Engineer: The target is a thioesterase family protein.

Target sequence: MPGGEPAGGVRLTVPGRYNGPADSAQGGMACGMLAALAEEHLGPRVAVTLHAPPPLDTPMELRPAGRRYGLYDGDRLVALAGAVARELAPPPEPVAPEAARACAEHFTGEDGHPFPDCFVCGPRRADGLRLRPGPVPGRPGTVACPWRPGPDDSGRVPPALVWAALDCPGGWADDPVHRPMVLHRMAARVEQLPCPGREYVLTGRVVRRDGRTTENVTALYDAAGALLARAAATWIAVGPPTGTLAETAVEGTPA

Starting minibinder: MKKKKYFENYRDIWEELAKFADFLILNDDDEDDDKIIKKLLKAWDSDGDPAEFLKELKKKKKKK

Here is the predicted structure of the unmutated complex.
């Protein structure tokens, strides 16, 4: 079929093993795969905003959308990738590897995890990354864990896997067990890829919680504390609001 | 009522966001989209009407 395959442009399929929720892609993986495809057109400073749960094992089409690129499942917009000129919020501070290993022992997602089969942090899967971000003593709103990535089929750690690894730690800096959340928007900067089989440290920190949204920052460090990659993200709580009160403080009603 | 219409699963929020997809594509401003979505979510949680909020956004764009 001449012209048939080029008419739609580039396609992207997220393999089924990269789920977050049981039936849709882990957000960081989907965002990272889109960012990699969009980089040729938008440069390396890409932010991705999710508009639908990314499907698994489903070819999606990349289409120009003004100055951005849209990822479509048929007529359904799944994600938009755009170039961003503004610098990301500062990354969370490094945590020494021994301390990160101790933080991981206090990961709260072993029980009550909202997406227990998540490729990145789900406790019910042996074949995932099994990231276990736990609270950093003395740093409220900050988590850390070690990460020892394995190779893909080509012996490398792909950039999209780094995006995936930077996603969940941001969410765990908040409280996903009691306030289930999904990724809405992510921008990452991957200056250096980690090497398979070496131990790295992931950190995550809540920057701002405002109603249904939580903004966070994450970082990937080597064992010496050198920064390899970082991200800034917005997550959206999917459950009921934390009550009916507006963001305005309630005066005169102390505990 | 809007306050009693909480997300019953993680997919409900995507249905609300999808109503804005065409506007956001035409607006073609990634940083503005982020601000618009945050305001939408606050309005929705505060008894706002997402459809009325979208109408107001369209009016502001015509005046610019």
């Amino acid at each position: 079929m001449p012209g048939g395959e080029p008419a739609g442009g580039v396609r992207l399929t997220v393999p089924g093993r990269y789920n977050g929720p049981a039936d849709s892609a882990q957000g960081g993986m989907a965002c990272g795969m889109l960012a990699a495809l969009a980089e040729e057109h938008l440069g390396p400073r890409v932010a991705v905003t999710l508009h639908a749960p990314p499907p698994l094992d489903t070819p999606m089409e990349l289409r120009p959308a003004g100055r951005r690129y849209g990822l479509y499942d048929g007529d359904r917009l799944v994600a938009l990738a755009g170039a961003v000129a503004r610098e990301l919020a500062p990354p969370p501070e490094p945590v020494a590897p021994e301390a990160a290993r101790a933080c991981a022992e206090h990961f709260t997602g072993e029980d009550g995890h909202p997406f227990p089969d998540c490729f990145v942090c789900g406790p019910r899967r042996a074949d995932g990354l099994r990231l276990r971000p736990g609270p950093v003593p003395g740093r409220p709103g900050t988590v850390a864990c070690p990460w020892r990535p394995g190779p893909d089929d080509s012996g490398r750690v792909p950039p999209a896997l780094v995006w995936a690894a930077l996603d969940c730690p941001g969410g765990w800096a908040d409280d996903p067990v009691h306030r289930p959340m999904v990724l809405h928007r992510m921008a990452a900067r991957v200056e250096q890829l980690p090497c398979p089989g070496r131990e790295y440290v992931l950190t995550g920190r809540v920057v701002r919680r405002d109603g249904r949204t939580t903004e966070n920052v994450t970082a990937l460090y080597d064992a010496a504390g050198a920064l390899l990659a970082r991200a800034a993200a917005t997550w959206i709580a999917v459950g009921p609001p934390t009550g009916t009160l507006a963001e305005t403080a309630v005066e005169g009603t102390p505990a | 009522m809007k306050k009693k219409k909480y997300f019953e699963n993680y997919r409900d929020i995507w249905e609300e966001l999808a109503k804005f997809a065409d506007f956001l594509i035409l607006n073609d401003d990634d940083e503005d989209d982020d601000k618009i979505i945050k305001k939408l979510l606050k309005a929705w949680d505060s008894d706002g009407d997402p459809a009325e909020f979208l109408k107001e956004l369209k009016k502001k764009k015509k005046k610019k």

Analyst: Every structure and outcome here is predicted, and none comes from measurement.

Engineer: What is the net effect on binding when the starting design takes Tyr6Val, Asp30Trp and Leu41Asp?

Analyst: A large predicted loss. Binder Asp30 forms salt bridges with target Arg68 and Arg185, whereas neutral tryptophan only rests against Arg68. Asp41 gains a salt bridge to target Arg212 but loses leucine's contact with Ile236, Val6 lets go of target Pro240, and the binder shifts. The template, meaning the best design so far, stays unchanged unless a candidate beats it.

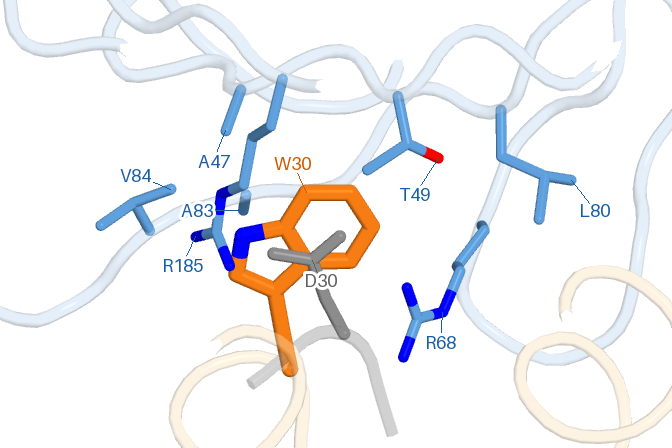
Asp30Trp is shown near target Arg68 and Arg185, with the old side chain gray, the new one orange and target residues blue. Throughout, dashed lines are the polar contacts of just the one model drawn; only those that persist from model to model count as bonds in the text.

Engineer: Is the candidate with Asp33Asn, Asp34Gly and Leu41Pro predicted to bind more strongly?

Analyst: No, it is predicted to bind far more weakly, and it cannot be placed reliably. In the template, Asp33 pairs with target Arg68 and Leu41 lies against target Arg212 and Ile236. All three mutations fall in the second helix, which glycine and proline may destabilize.

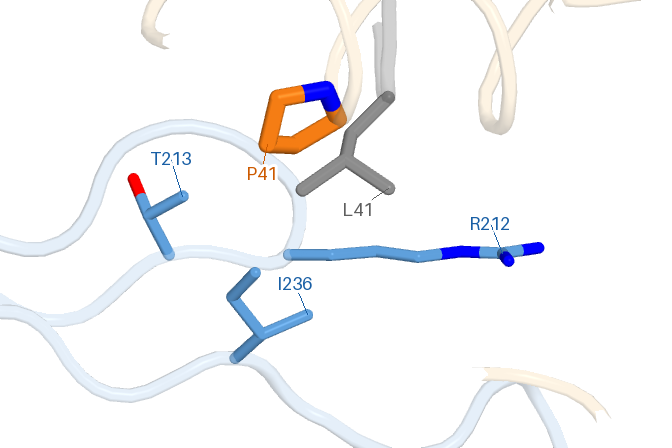
Leu41Pro is shown with target Arg212, Thr213 and Ile236.

Engineer: What happens to binding with Asn9Thr, Asn27Ala and Asp47Gly?

Analyst: Predicted binding increases, and this becomes the template. These loop positions hardly meet the target, so their own contacts don't explain the gain. Elsewhere, binder Ile13, Leu24 and Asp30 pick up target Val238, His51 and Ala47 respectively, while binder Tyr10 and Asp28 give up some contact.

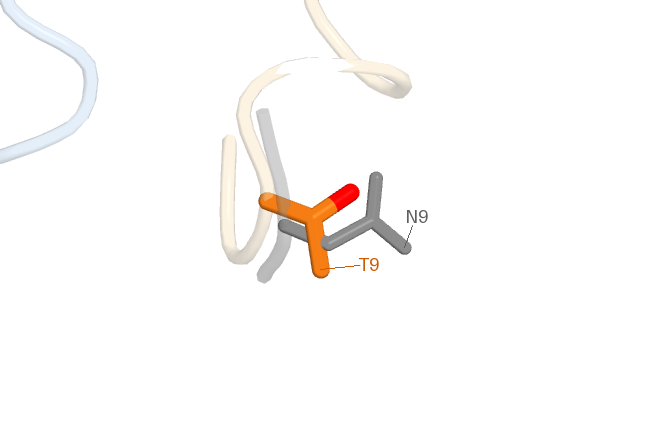
Asn9Thr is shown with no target residue near enough to draw.

Engineer: What is the net effect of Tyr10Lys, Ala21Leu and Glu31Gln?

Analyst: A large loss in computed binding. Tyr10, in the binder's first helix, nestles against target Pro21, Pro53, Phe115 and Val182 and hydrogen-bonds to Asp23 and Ser24. Lysine keeps only Pro21 and Val182. Gln31 also loses the salt bridge to target Arg86, and position 21 trades target Leu77 for His51, so the blame may be shared.

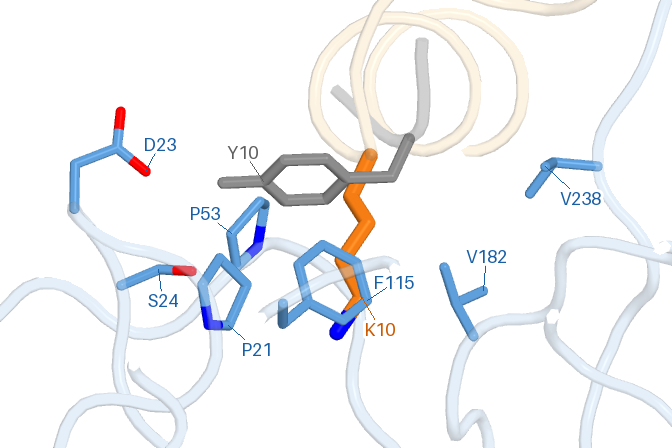
Tyr10Lys is shown among target Pro21, Asp23, Ser24, Phe115 and Val182.

Engineer: Do Arg11Val, Leu24His and Ile25Tyr strengthen binding?

Analyst: No, modelled binding is much weaker. Val11 loses arginine's salt bridge to target Asp23 and its contact with Pro53. His24 leaves target His51 and Arg68 for Leu80, and Tyr25 loses target Leu77. The binder shifts, suggesting that the altered first helix fits less well.

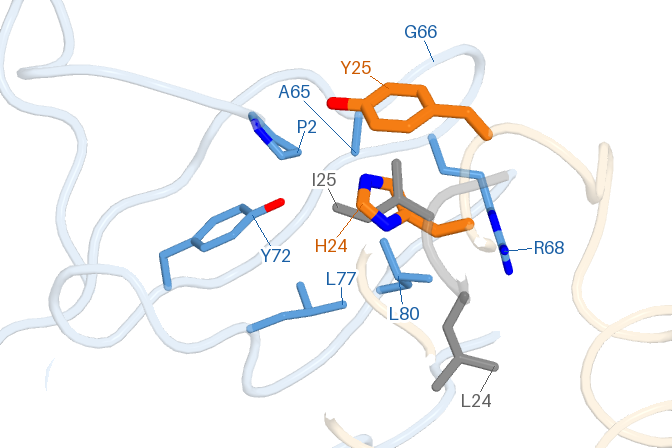
Leu24His and Ile25Tyr are shown with target Ala65, Arg68, Leu77 and Leu80.

Engineer: Suppose the template takes Phe7Glu, Ile13Val and Ala18Leu. What happens?

Analyst: Predicted binding stays about level, so the template stands. Glu7 loses target Arg212, Val13 keeps target Val238 but loses Ile236, and Leu18 only grazes the surface. The binder shifts and its Leu17 gains target His51 and His184, which may compensate.

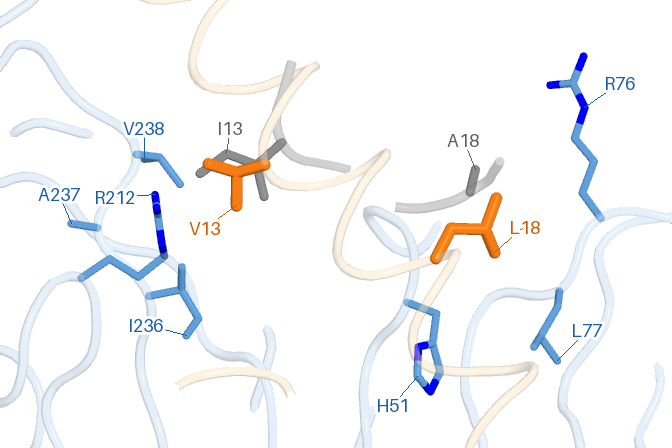
Ile13Val and Ala18Leu are shown with target His51, Leu77, Ile236 and Val238.

Engineer: What do Trp14Phe, Asp33Glu and Trp44Ala do on balance?

Analyst: They give a predicted gain in binding, and all three enter the template. Phe14 keeps tryptophan's contacts with target Leu50, His51, Ala52 and Pro53, though not Val182 or Leu183. Glu33 retains the salt bridge to target Arg68 and hydrogen bonds to Thr49 and His51, losing the one to His184. Position 44 has no lasting contact either way. Binder Ile25 gains target Leu80, but the contacts don't clearly explain the improvement.

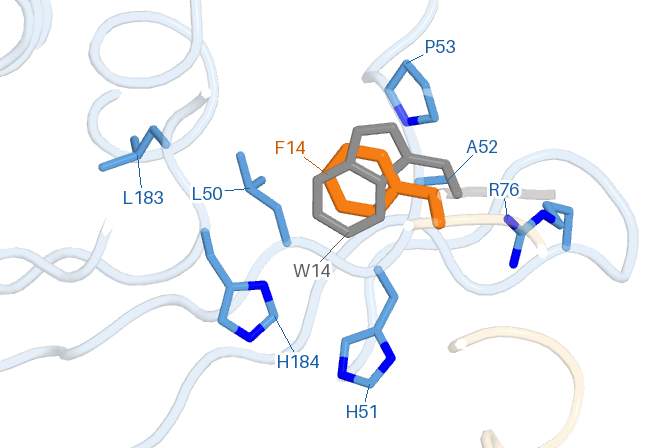
Trp14Phe is shown beside target Leu50, His51, Ala52 and Pro53.

Engineer: Is binding stronger with Tyr10Ile, Asp30Glu and Asp45Asn?

Analyst: No, it is expected to be far weaker, and no reliable bound arrangement emerges. The mutations remove binder Tyr10's ring and hydroxyl, lengthen the acid facing target Arg185, and neutralize the one facing target Arg212. Their effects can't be separated here.

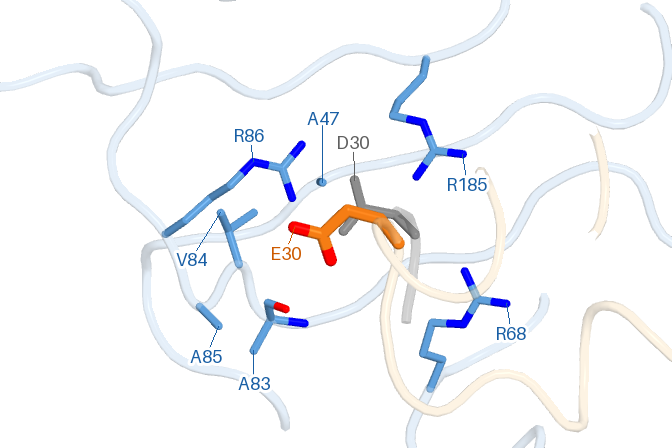
Asp30Glu is shown with target Ala47, Arg68, Arg86 and Arg185.

Engineer: What happens if Tyr10Ile and Asp45Asn come with Leu17Met instead?

Analyst: Predicted binding decreases. Ile10 still touches target Phe115 and Val182, but loses Pro21, Pro53 and the hydrogen bonds to Asp23 and Ser24. Binder Arg11 also loses its salt bridge, and Asn45 offers target Arg212 a hydrogen bond in place of a charge pair. Met17 settles against target His184, apparently without making up the difference.

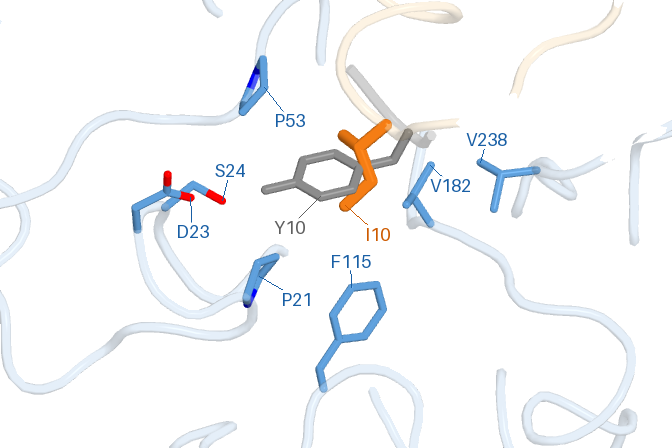
Tyr10Ile is shown with target Asp23, Ser24, Phe115 and Val182.

Engineer: What is the net effect of Thr9Ser, Asp28Ala and Leu41Ile?

Analyst: A loss in modelled binding. The two loop positions only brush the target, before and after. Binder Leu41 spans target Arg212 and Ile236, while isoleucine reaches only Arg212. Branching nearer the backbone may suit this spot less well, even in a similarly hydrophobic residue.

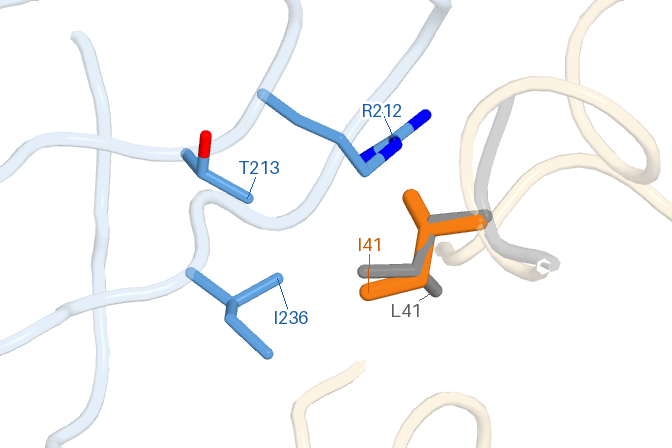
Leu41Ile is shown beside target Arg212, Thr213 and Ile236.

Engineer: Does the candidate with Tyr10Ile, Glu33Thr and Asp45Val bind more tightly?

Analyst: No, the prediction is much weaker binding. Ile10 again lacks tyrosine's hydrogen bonds. Thr33 hydrogen-bonds to target Arg68 but loses the salt bridge and the links to Thr49 and His51. Val45 touches target Arg212 without balancing its charge. Polar contacts thus suffer on both binder helices.

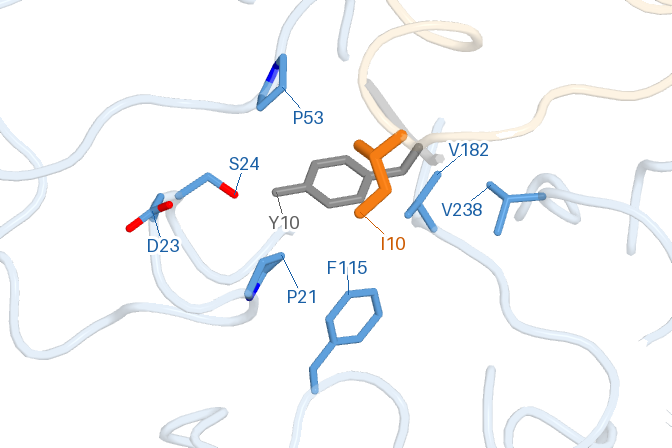
Tyr10Ile is shown among target Pro21, Asp23, Ser24 and Pro53.

Engineer: What happens with Glu8Gln, Arg11Thr and Ala18Phe?

Analyst: Computed binding decreases. Gln8 gains a backbone hydrogen bond with target Gly239, and Phe18 meets target Arg76. However, Thr11 loses target Asp23 and Pro53, and neighboring binder Tyr10 loses its hydrogen bonds, which plausibly outweighs those additions.

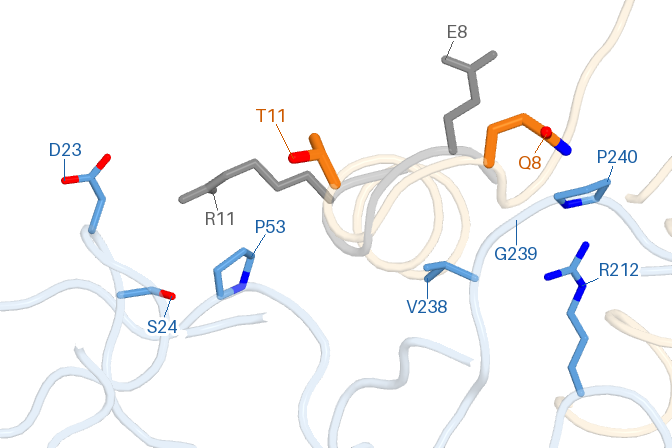
Glu8Gln and Arg11Thr are shown with target Asp23, Pro53 and Gly239.

Engineer: What is the net result of Arg11His, Ile25Val and Lys42Ile?

Analyst: Essentially no predicted change, and the template stays. His11 loses the salt bridge to target Asp23, and Ile42 loses the one to target Asp210. Val25 keeps target Ala65 and Leu80 but not Leu77. Those bridges seem dispensable here, perhaps because pairing charges also costs them their contact with water.

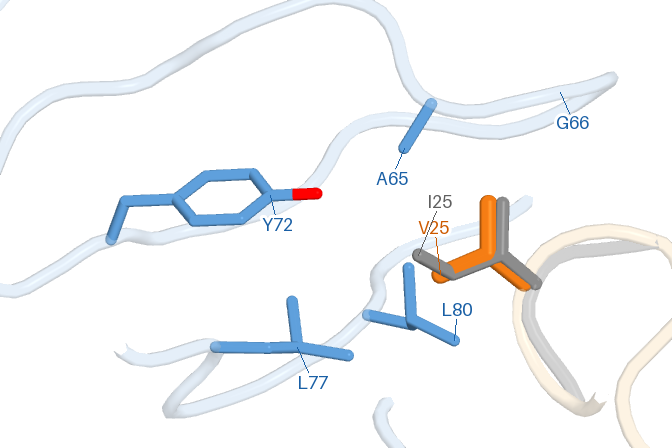
Ile25Val is shown with target Ala65, Leu77 and Leu80.

Engineer: Are Glu8Phe, Asp30Ser and Lys42Asn predicted to strengthen binding?

Analyst: No, predicted binding is far weaker. Ser30 replaces the salt bridge to target Arg185 with a hydrogen bond and loses Ala47. Phe8 only skims the target, and Asn42 loses target Asp210. Since the previous candidate tolerates that last loss, position 30 is the likelier cause, though binder Tyr10 also loses its bond to target Ser24.

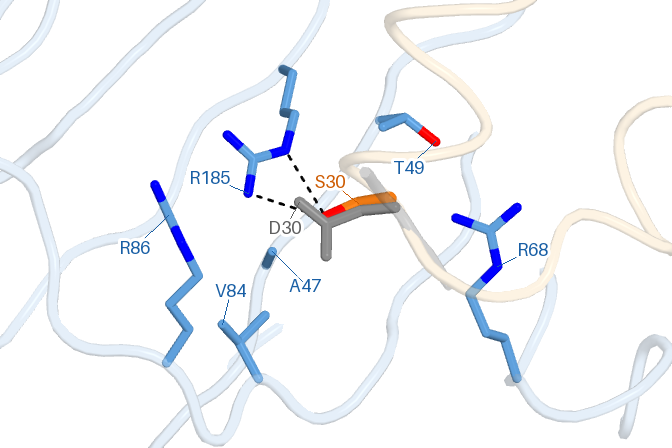
Asp30Ser is shown with target Ala47, Arg68 and Arg185.

Engineer: Suppose the mutations are Ile25Leu, Asp30Asn and Glu33Asp. What happens?

Analyst: Modelled binding falls sharply. Asn30 makes new hydrogen bonds, including to the backbone of target Ala47 and Gly82, but binder positions 30 and 34 both lose their salt bridges to target Arg185. The shorter Asp33 keeps target Arg68 but loses Thr49 and His51, and Leu25 loses target Ala65. Hydrogen bonds seem a poor substitute for charge in this arginine-rich patch.

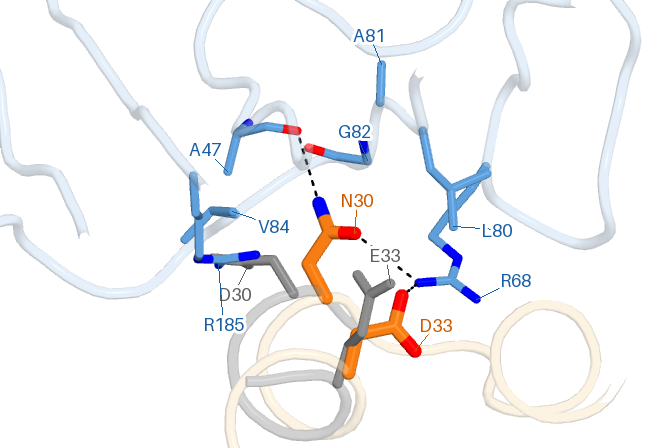
Asp30Asn and Glu33Asp are shown with target Ala47, Arg68, Gly82 and Arg185.

Engineer: What is the net effect of Tyr6Ile, Phe7Tyr and Leu24Phe?

Analyst: A large predicted loss of binding. Ile6 loses tyrosine's contact with target Pro241, while Tyr7 and Phe24 keep their predecessors' contacts. Aromatic rings often sit well against proline, but the contacts don't account for so large a drop.

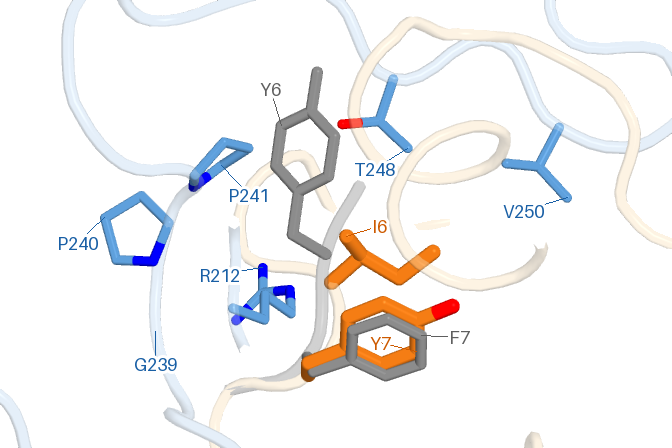
Phe7Tyr and Tyr6Ile are shown with target Arg212, Gly239 and Pro241.

Engineer: Is the candidate with Phe14Tyr, Leu24Ile and Asp28Leu a stronger binder?

Analyst: No, it is predicted to be weaker. Tyr14 adds contact with target Val182 and a hydrogen bond to the backbone of Leu183, while positions 24 and 28 keep their partners. Binder Ile25 loses target Leu80, but the contacts give no clear explanation.

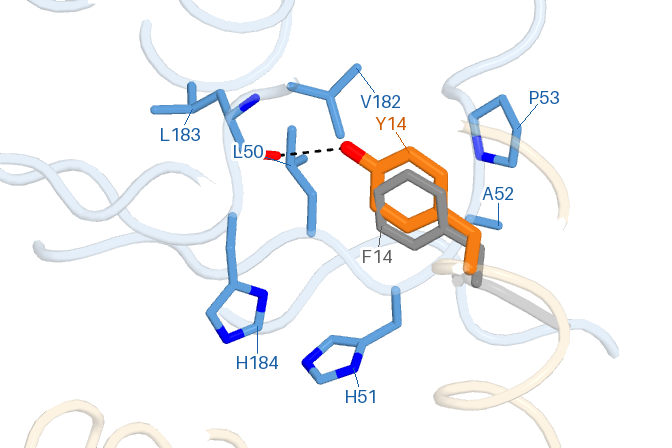
Phe14Tyr is shown with target His51, Pro53, Val182 and Leu183.

Engineer: What happens to binding with Phe7Trp, Ile13Leu and Asp30Lys?

Analyst: It drops steeply in the prediction. Lys30 puts a positive charge beside target Arg185, probably turning attraction into repulsion. Trp7 keeps its backbone bond to target Gly239 but loses Arg212, and Leu13 still meets target Ile236.

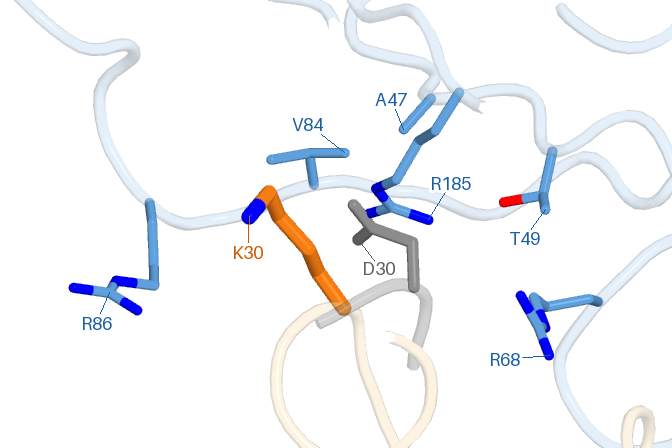
Asp30Lys is shown with target Arg68, Arg86 and Arg185.

Engineer: Which design comes out best overall?

Analyst: The template carrying Asn9Thr, Trp14Phe, Asn27Ala, Asp33Glu, Trp44Ala and Asp47Gly. It is predicted to bind better than the start, and its interface is modelled with confidence.

Final sequence: MKKKKYFETYRDIFEELAKFADFLILADDDEDEDKIIKKLLKAADSGGDPAEFLKELKKKKKKK

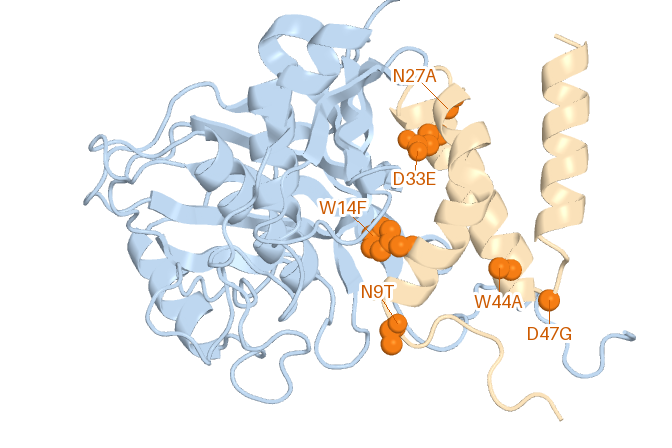
The final complex is shown with the target pale blue, the binder pale orange and side chains that differ from the start as orange spheres.

Engineer: What does this target want from a binder?

Analyst: The mutations come in groups, so each position's role is an inference. On the binder's second helix, the predictions favor acids facing the target's arginines. Asp30, opposite target Arg185, is the clearest case: every candidate replacing it fares far worse, even with glutamate. They also favor Glu33, reaching target Thr49, His51 and Arg68, and more tentatively Glu31 and Asp45, opposite target Arg86 and Arg212. Leucine suits position 41, against target Arg212 and Ile236.

On the first helix, they favor Tyr10, whose ring fits a hydrophobic patch while it hydrogen-bonds to target Asp23 and Ser24. Binder Phe14 covers target Leu50 through Pro53, Leu24 meets target His51, and isoleucine or valine at 25 meets target Ala65 and Leu80. In the preceding binder loop, Tyr6 seems worth keeping near the target's prolines.

Binder positions 7, 11, 13 and 42 tolerate some substitutions. The predictions argue against a neutral or positive residue at 30, losing the tyrosine at 10, and helix breakers in the second helix. Added contacts alone don't assure a gain in predicted binding, especially when existing ones are lost in exchange.